An isoleucine set among the polar residues of a β-strand marked the binding site on the target, a fluoroacetyl-CoA-specific thioesterase-like domain-containing protein from leotiomyceta. Beside this strand lay a helix and a loop bearing acidic side chains.

The target sequence, which may represent a single domain of the protein, was: MSTSTNNSLELNSTRTAISSNAEIDQFPRVLATSRMVAFMEIAAARVLQPLLSPGQLSVGTSINVTHSAPTPVGAKVTAEAKYIGPKGKLYQFEVIAKDEAGEVGRGSHERAIVEIARLENGAKKSGASQ

The starting design, a 63-residue minibinder, was: RFTINVRIPGSEAEARRAERELLAEARRMNPGARAVALRRFPADIDGVLTRVYAVQIEVPDPQ

Structure prediction before any mutation:
């Protein structure tokens, strides 16, 4: 029975946080889109965390979402990430953000697992005078 | 490369704010990040034809 459940990486992860205004604190007093995106990315990264070996991390390669409803500052927001499956070496996720009134955004997200050493080499721009 | 695409129904002001915030965050990771020109189009959201604003940020590889 277990093999018919498609249970490889059904891990859902959530990120609950307090809604905040990101940059301009005047008005509106609602969740910034950049914060919603960050919560979604964190949730997806948590799904992959157990698969990482020492010296590895995951990085996002794309995010495609709709931010469809506002959330008051101070309200609880939960981002959920569901692993959908692989696409080549990339890991595909469905991401959904909700507040107490319901869904406020959803879409897709892709992540890759990379070696930390390769990230450091790729980031050597101005500091690597060689 | 990292591509951020966010669709925001109904409010150009919210889309412009999201664009600024997303770009600032992306530029903390890579100063070469840039916003693509904001687009507007009708789209079917949950069966309702809605004006939608598409925000797109491109983050190049650090090369």
């Amino acid at each position: 029975m277990s093999t018919s459940t498609n249970n490889s990486l059904e891990l859902n992860s959530t990120r609950t946080a307090i809604s905040s205004n990101a940059e301009i604190d005047q008005f509106p007093r609602v969740l910034a889109t950049s914060r919603m995106v960050a919560f979604m990315e964190i949730a997806a990264a948590r799904v992959l965390q157990p698969l990482l070996s020492p010296g590895q991390l995951s990085v996002g390669t794309s995010i495609n979402v709709t931010h469809s409803a506002p959330t008051p500052v101070g309200a609880k927001v939960t981002a959920e990430a569901k692993y959908i499956g692989p696409k080549g070496k990339l890991y595909q996720f469905e991401v959904i953000a909700k507040d107490e009134a319901g869904e406020v955004g959803r879409g897709s997200h892709e992540r890759a697992i990379v070696e930390i050493a390769r990230l450091e080499n790729g980031a050597k721009k101005s500091g690597a005078s060689q | 490369r990292f591509t951020i695409n966010v669709r925001i129904p109904g409010s150009e002001a919210e889309a412009r704010r999201a664009e600024r915030e997303l770009l600032a965050e992306a530029r903390r990771m890579n100063p070469g990040a840039r916003a693509v020109a904001l687009r507007r189009f009708p789209a079917d959201i949950d069966g309702v034809l809605t004006r939608v604003y598409a925000v797109q940020i491109e983050v190049p590889d650090p090369q």

All structures and binding outcomes described here were predicted by computation, and none was measured in an experiment.

In the starting model, the binder's first strand paired with the target strand around that isoleucine, I63. Backbone hydrogen bonds joined binder T3 to target T61 and I63, binder N5 to target I63 and V65, and binder R7 to target V65 and H67. Binder F2, I4, V6 and P9 added packing along the strand, while A18, E21 and L22 of the binder's first helix rested on or around target T33 and S34. Each variant carried one substitution and was compared with the parent, meaning the best design up to that point.

The substitution I4W, in the binder's first strand, weakened predicted binding. Binder I4 had packed against target I63, whereas the tryptophan variant could not be placed on the target with confidence. The indole ring may have been too bulky for a position where two aliphatic side chains met across the paired strands.

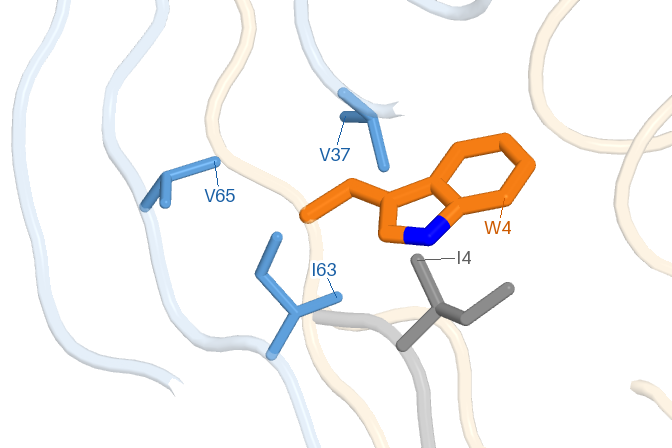
The I4W variant overlaid on the parent's pose, with the old side chain in gray, the new one in orange and target V37, I63 and V65 in blue. The close-ups each come from a single predicted structure, whose polar contacts are dashed; some don't hold up in repeat predictions, and the text doesn't count them.

With E21H, in the first helix, the modelled interaction was essentially unchanged, and the parent was retained. The glutamate had contacted target A22 and S34 while lying near the like charge of target E23. Histidine removed that negative charge and leaned on target I24 instead, so any electrostatic relief may have been offset by the exchange of contacts.

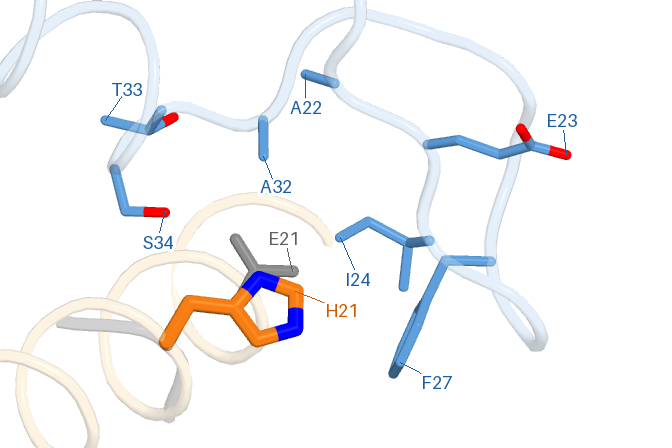
Binder substitution E21H beside target A22, E23, I24 and S34.

Replacing the binder's N-terminal arginine, R1G, made predicted binding much stronger. Both the arginine and the glycine only grazed target T61, but the neighbouring binder F2 gained packing against target I63. Removing a long, charged side chain possibly freed the terminus and let the phenylalanine ring settle onto the strand. This variant became the parent.

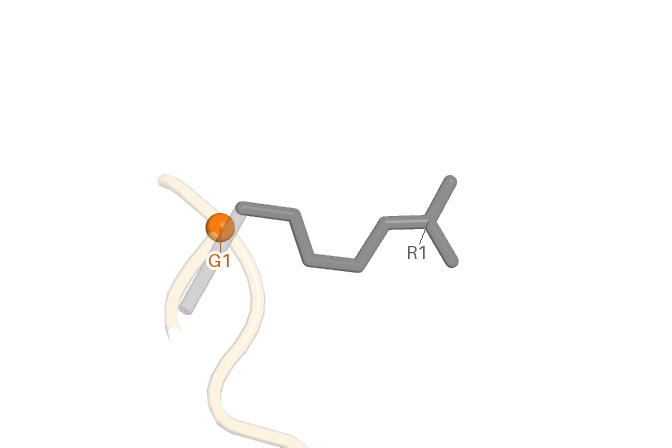
Binder substitution R1G, with no target residue near enough to be drawn.

R27L was predicted to destabilize the complex severely. Binder R27, in the first helix, had made no lasting contact with the target, yet the leucine variant had no reliable binding mode. The interface contacts did not account for this result.

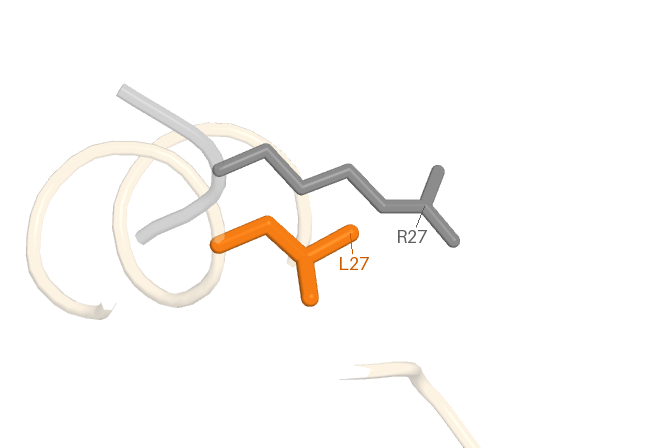
The R27L variant overlaid on the parent's pose, with no target residue close enough to show.

The modelled interaction became much weaker with E21Y. In the parent, binder E21 lay against target A22 and A32 and hydrogen-bonded to the backbone of target T33, still close to target E23. With tyrosine, the placement of the binder became uncertain. Since histidine had been tolerated here, the larger ring may have exceeded the room available between the helix and the target.

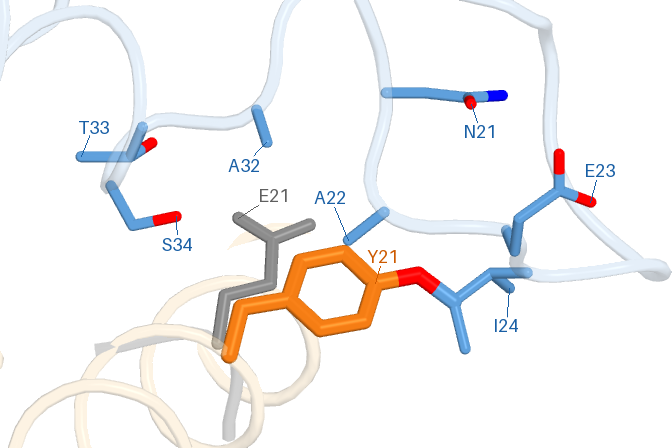
Binder substitution E21Y among target A22, E23, I24, A32, T33 and S34.

T3I, in the first strand, greatly weakened predicted binding. Binder T3 had formed backbone hydrogen bonds with target T61 and I63, and no dependable arrangement of the complex emerged after its replacement. Isoleucine is also β-branched and can make the same backbone bonds, so the cause may have been the lost hydroxyl or the added nonpolar bulk.

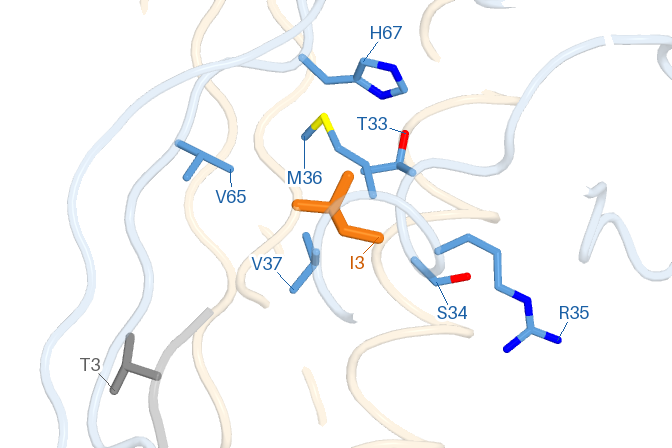
The T3I variant superposed on the parent's pose, with target residues including T33, S34, V37, V65 and H67.

Further along the strand, I8N gave much weaker predicted binding. Binder I8 had only brushed target T33 and H67, but the asparagine variant could not be docked with confidence. Such light contacts hardly explained the loss. The isoleucine may instead have supported the binder's own strand, a role for which a polar residue with low strand propensity is poorly suited.

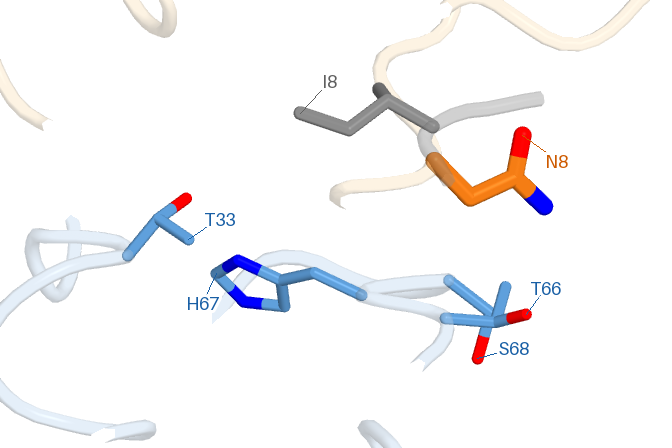
The I8N variant overlaid on the parent's pose near target T33, T66, H67 and S68.

E14A, in the first helix, was predicted to stabilize the complex. Neither residue at this position held a steady contact with the target, although binder L22 gained packing against target V37. Alanine favors helical structure and may have helped seat the helix indirectly. The substitution was carried forward together with R1G.

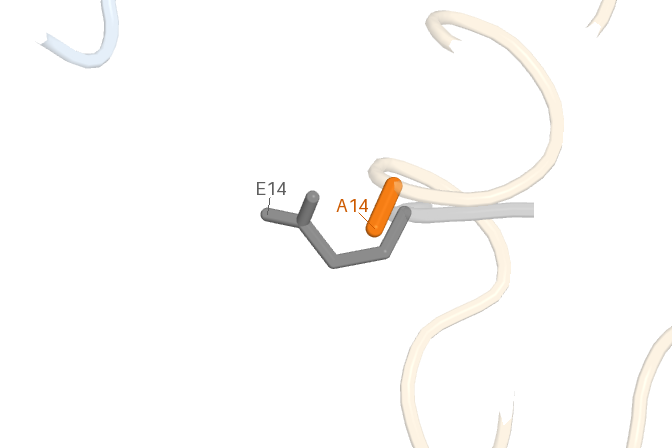
Binder substitution E14A, with no target residue within drawing range.

Predicted binding stayed about the same with E25D, and the parent was kept. Binder E25 had lacked a persistent partner on the target, and the aspartate made only glancing contact with target S34 and R35. Shortening a peripheral side chain while preserving its charge apparently mattered little.

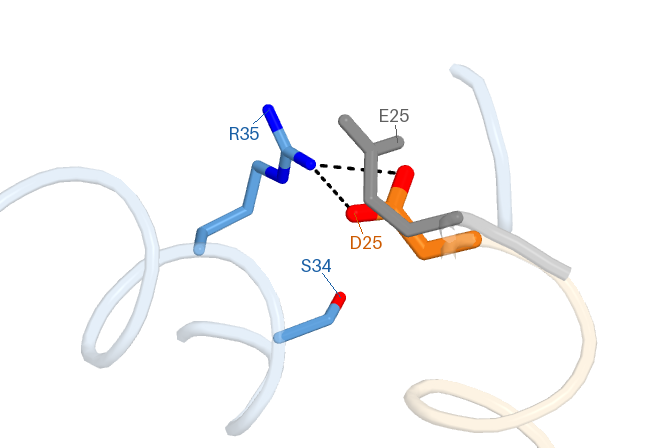
Binder substitution E25D next to target S34 and R35.

The strand substitution R7Y made the modelled interaction much weaker. Tyrosine kept the arginine's backbone hydrogen bonds to target V65 and H67 and its packing against target T66. However, the binder shifted, and its P9 lost a contact with target T66. The aromatic ring may have fitted this end of the pairing less well than the flexible arginine, although the contacts at position 7 itself showed no defect.

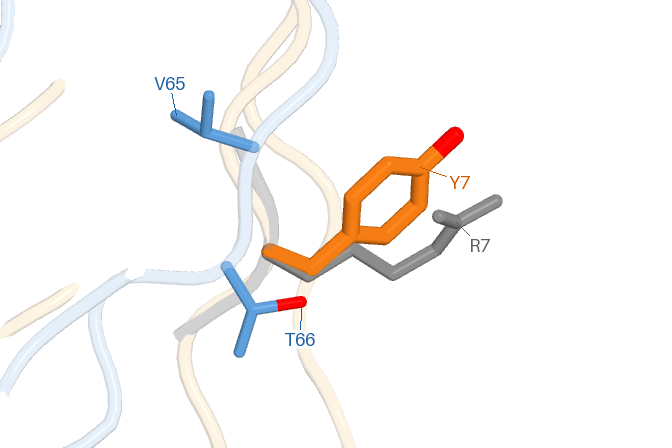
Binder substitution R7Y with target V65 and T66.

For N5R, a large destabilization of the complex was predicted. Besides pairing through its backbone with target I63 and V65, binder N5 had packed against and hydrogen-bonded to target N64. The arginine variant had no well-defined position on the target. A short, neutral amide probably matched the asparagine across the strands in a way that a long, charged side chain could not.

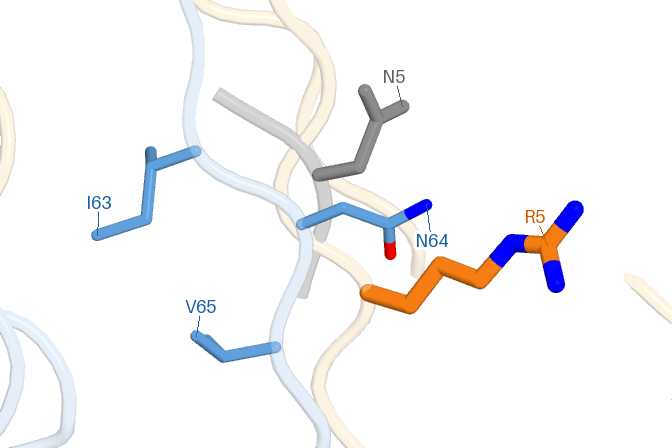
Binder substitution N5R with target I63, N64 and V65.

E21G strengthened predicted binding. The glutamate's packing against target A22 and A32 and its hydrogen bond to the backbone of target T33 were lost, and glycine only skimmed target I24 and S34. New contacts at this position therefore did not explain the gain. Taken with the neutral result for histidine and the large loss with tyrosine, it suggested a cramped spot where a side chain cost more than its contacts returned. E21G joined R1G and E14A in the parent.

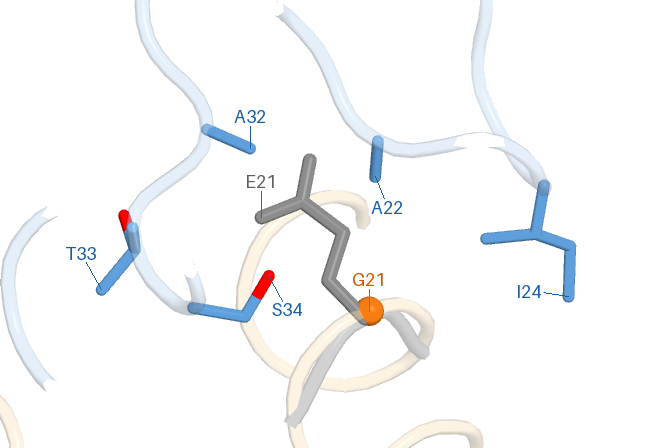
Binder substitution E21G beside target A22, I24, A32, T33 and S34.

R7Y was then introduced into this new parent, and predicted binding was much weaker. Here the binder adopted a different pose, in which the tyrosine lay against target A38, E41 and I42, without the arginine's backbone bonds to target V65 and H67 or its contact with target T66. In both backgrounds, tyrosine appeared less able than arginine to hold the strand in place.

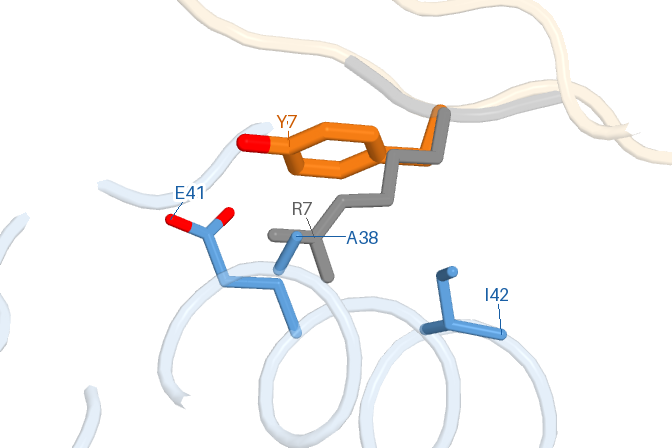
Binder substitution R7Y with target A38, E41 and I42, the parent binder being overlaid on the variant's pose.

With R20W, in the first helix, the modelled interaction became weaker. Binder R20 had formed a salt bridge with target D25, which tryptophan exchanged for packing against target I24. The nonpolar contact seemed not to repay the loss of a charge pair at this acidic loop.

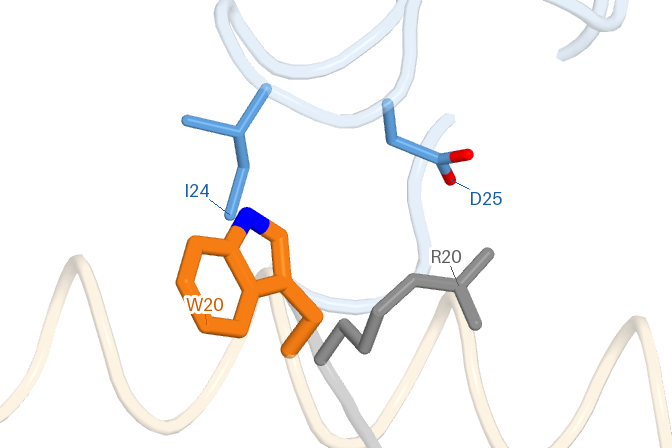
Binder substitution R20W near target I24 and D25.

L22I, an exchange between isomers, was predicted to destabilize the complex greatly. Binder L22 had rested on target S34 and V37, whereas isoleucine reached only S34, and binder V6 also lost its packing against target V65. Moving the branch closer to the backbone probably shortened the side chain's reach and disturbed the fit of the neighbouring strand.

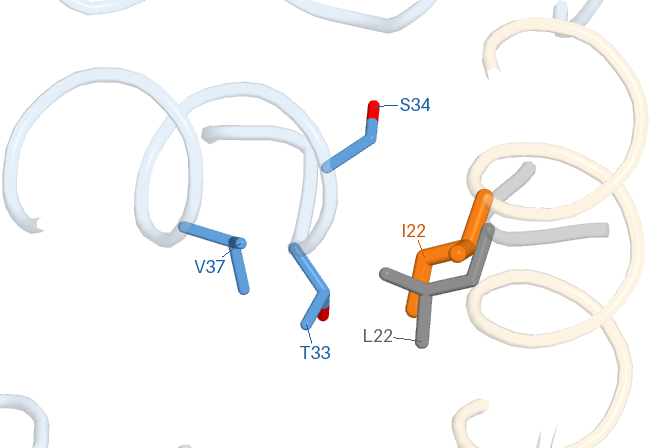
Binder substitution L22I with target T33, S34 and V37.

The charge reversal R20E led to weaker predicted binding. The salt bridge to target D25 disappeared, and the glutamate made only marginal contact with target I24. Because neutral tryptophan had also been unfavorable, loss of the bridge was the simplest explanation for both variants, with no need to invoke repulsion.

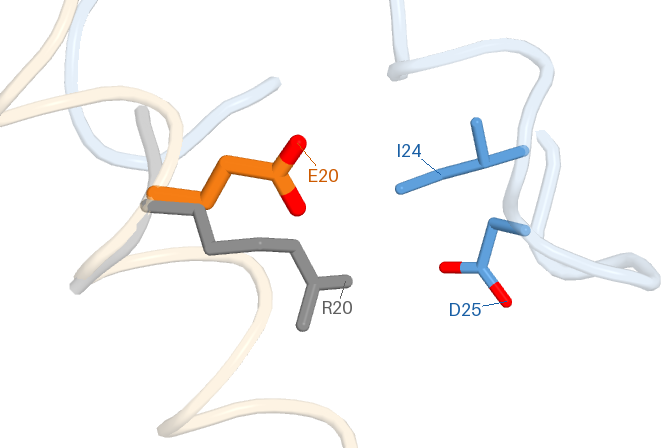
Binder substitution R20E near target I24 and D25.

R7L left the modelled interaction far weaker than in the parent. Binder R7 had paired with target V65 and H67 and lain across target T66, but no trustworthy pose was obtained with leucine. Together with the tyrosine variants, this suggested that the position needed arginine's length, flexibility or charge, though the results did not distinguish among them.

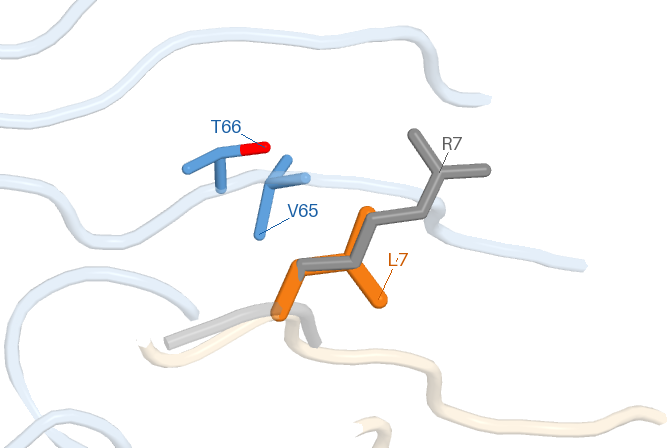
The R7L variant overlaid on the parent's pose beside target V65 and T66.

The best design overall combined R1G, E14A and E21G, and its sequence was: GFTINVRIPGSEAAARRAERGLLAEARRMNPGARAVALRRFPADIDGVLTRVYAVQIEVPDPQ

Its predicted binding was much stronger than that of the starting design, and its interface was modelled with confidence. Each retained substitution had replaced a long, charged side chain with a small, neutral residue that made little or no contact with the target.

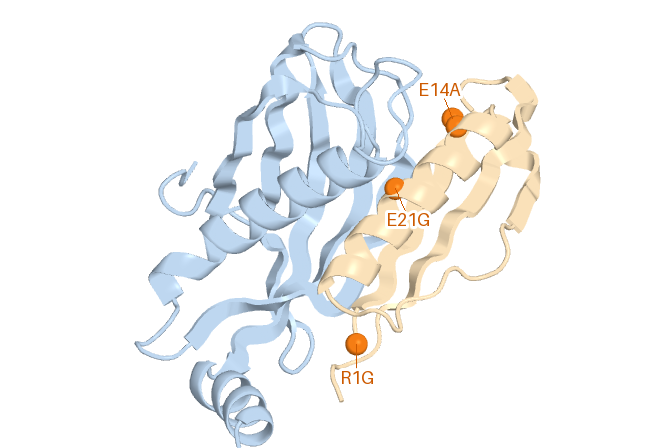
The whole final complex, with the target in pale blue, the binder in pale orange and the side chains that differ from the starting design as orange spheres.

Overall, the predictions favored a binder that paired a strand with target T61 to H67 through the backbone of binder positions 3, 5 and 7. Side chains mattered even there: threonine was preferred at position 3, asparagine opposite target N64 at position 5, and arginine over target T66 at position 7. Nonpolar residues supplied the packing around them, with binder F2 and I4 on target I63, V6 on target T33 and V65, and P9 on target S68. Of these four, only I4 was varied.

On the binder's helix, the predictions favored leucine at position 22 to reach target V37, arginine at position 20 to pair with target D25, and glycine at position 21. The best model also placed binder R17 on target P28, binder A18 on target T33 and binder R28 in a salt bridge with target E23, although none of these was tested by substitution. Small residues were preferred at binder positions 1 and 14. The changes to avoid, as predicted, were large aromatic rings at binder positions 4, 7, 20 and 21, an acid at 20, β-branching at 22, nonpolar replacements at 3 and 7, and arginine at 5. The models also favored keeping binder I8 and R27, despite their scant contact with the target.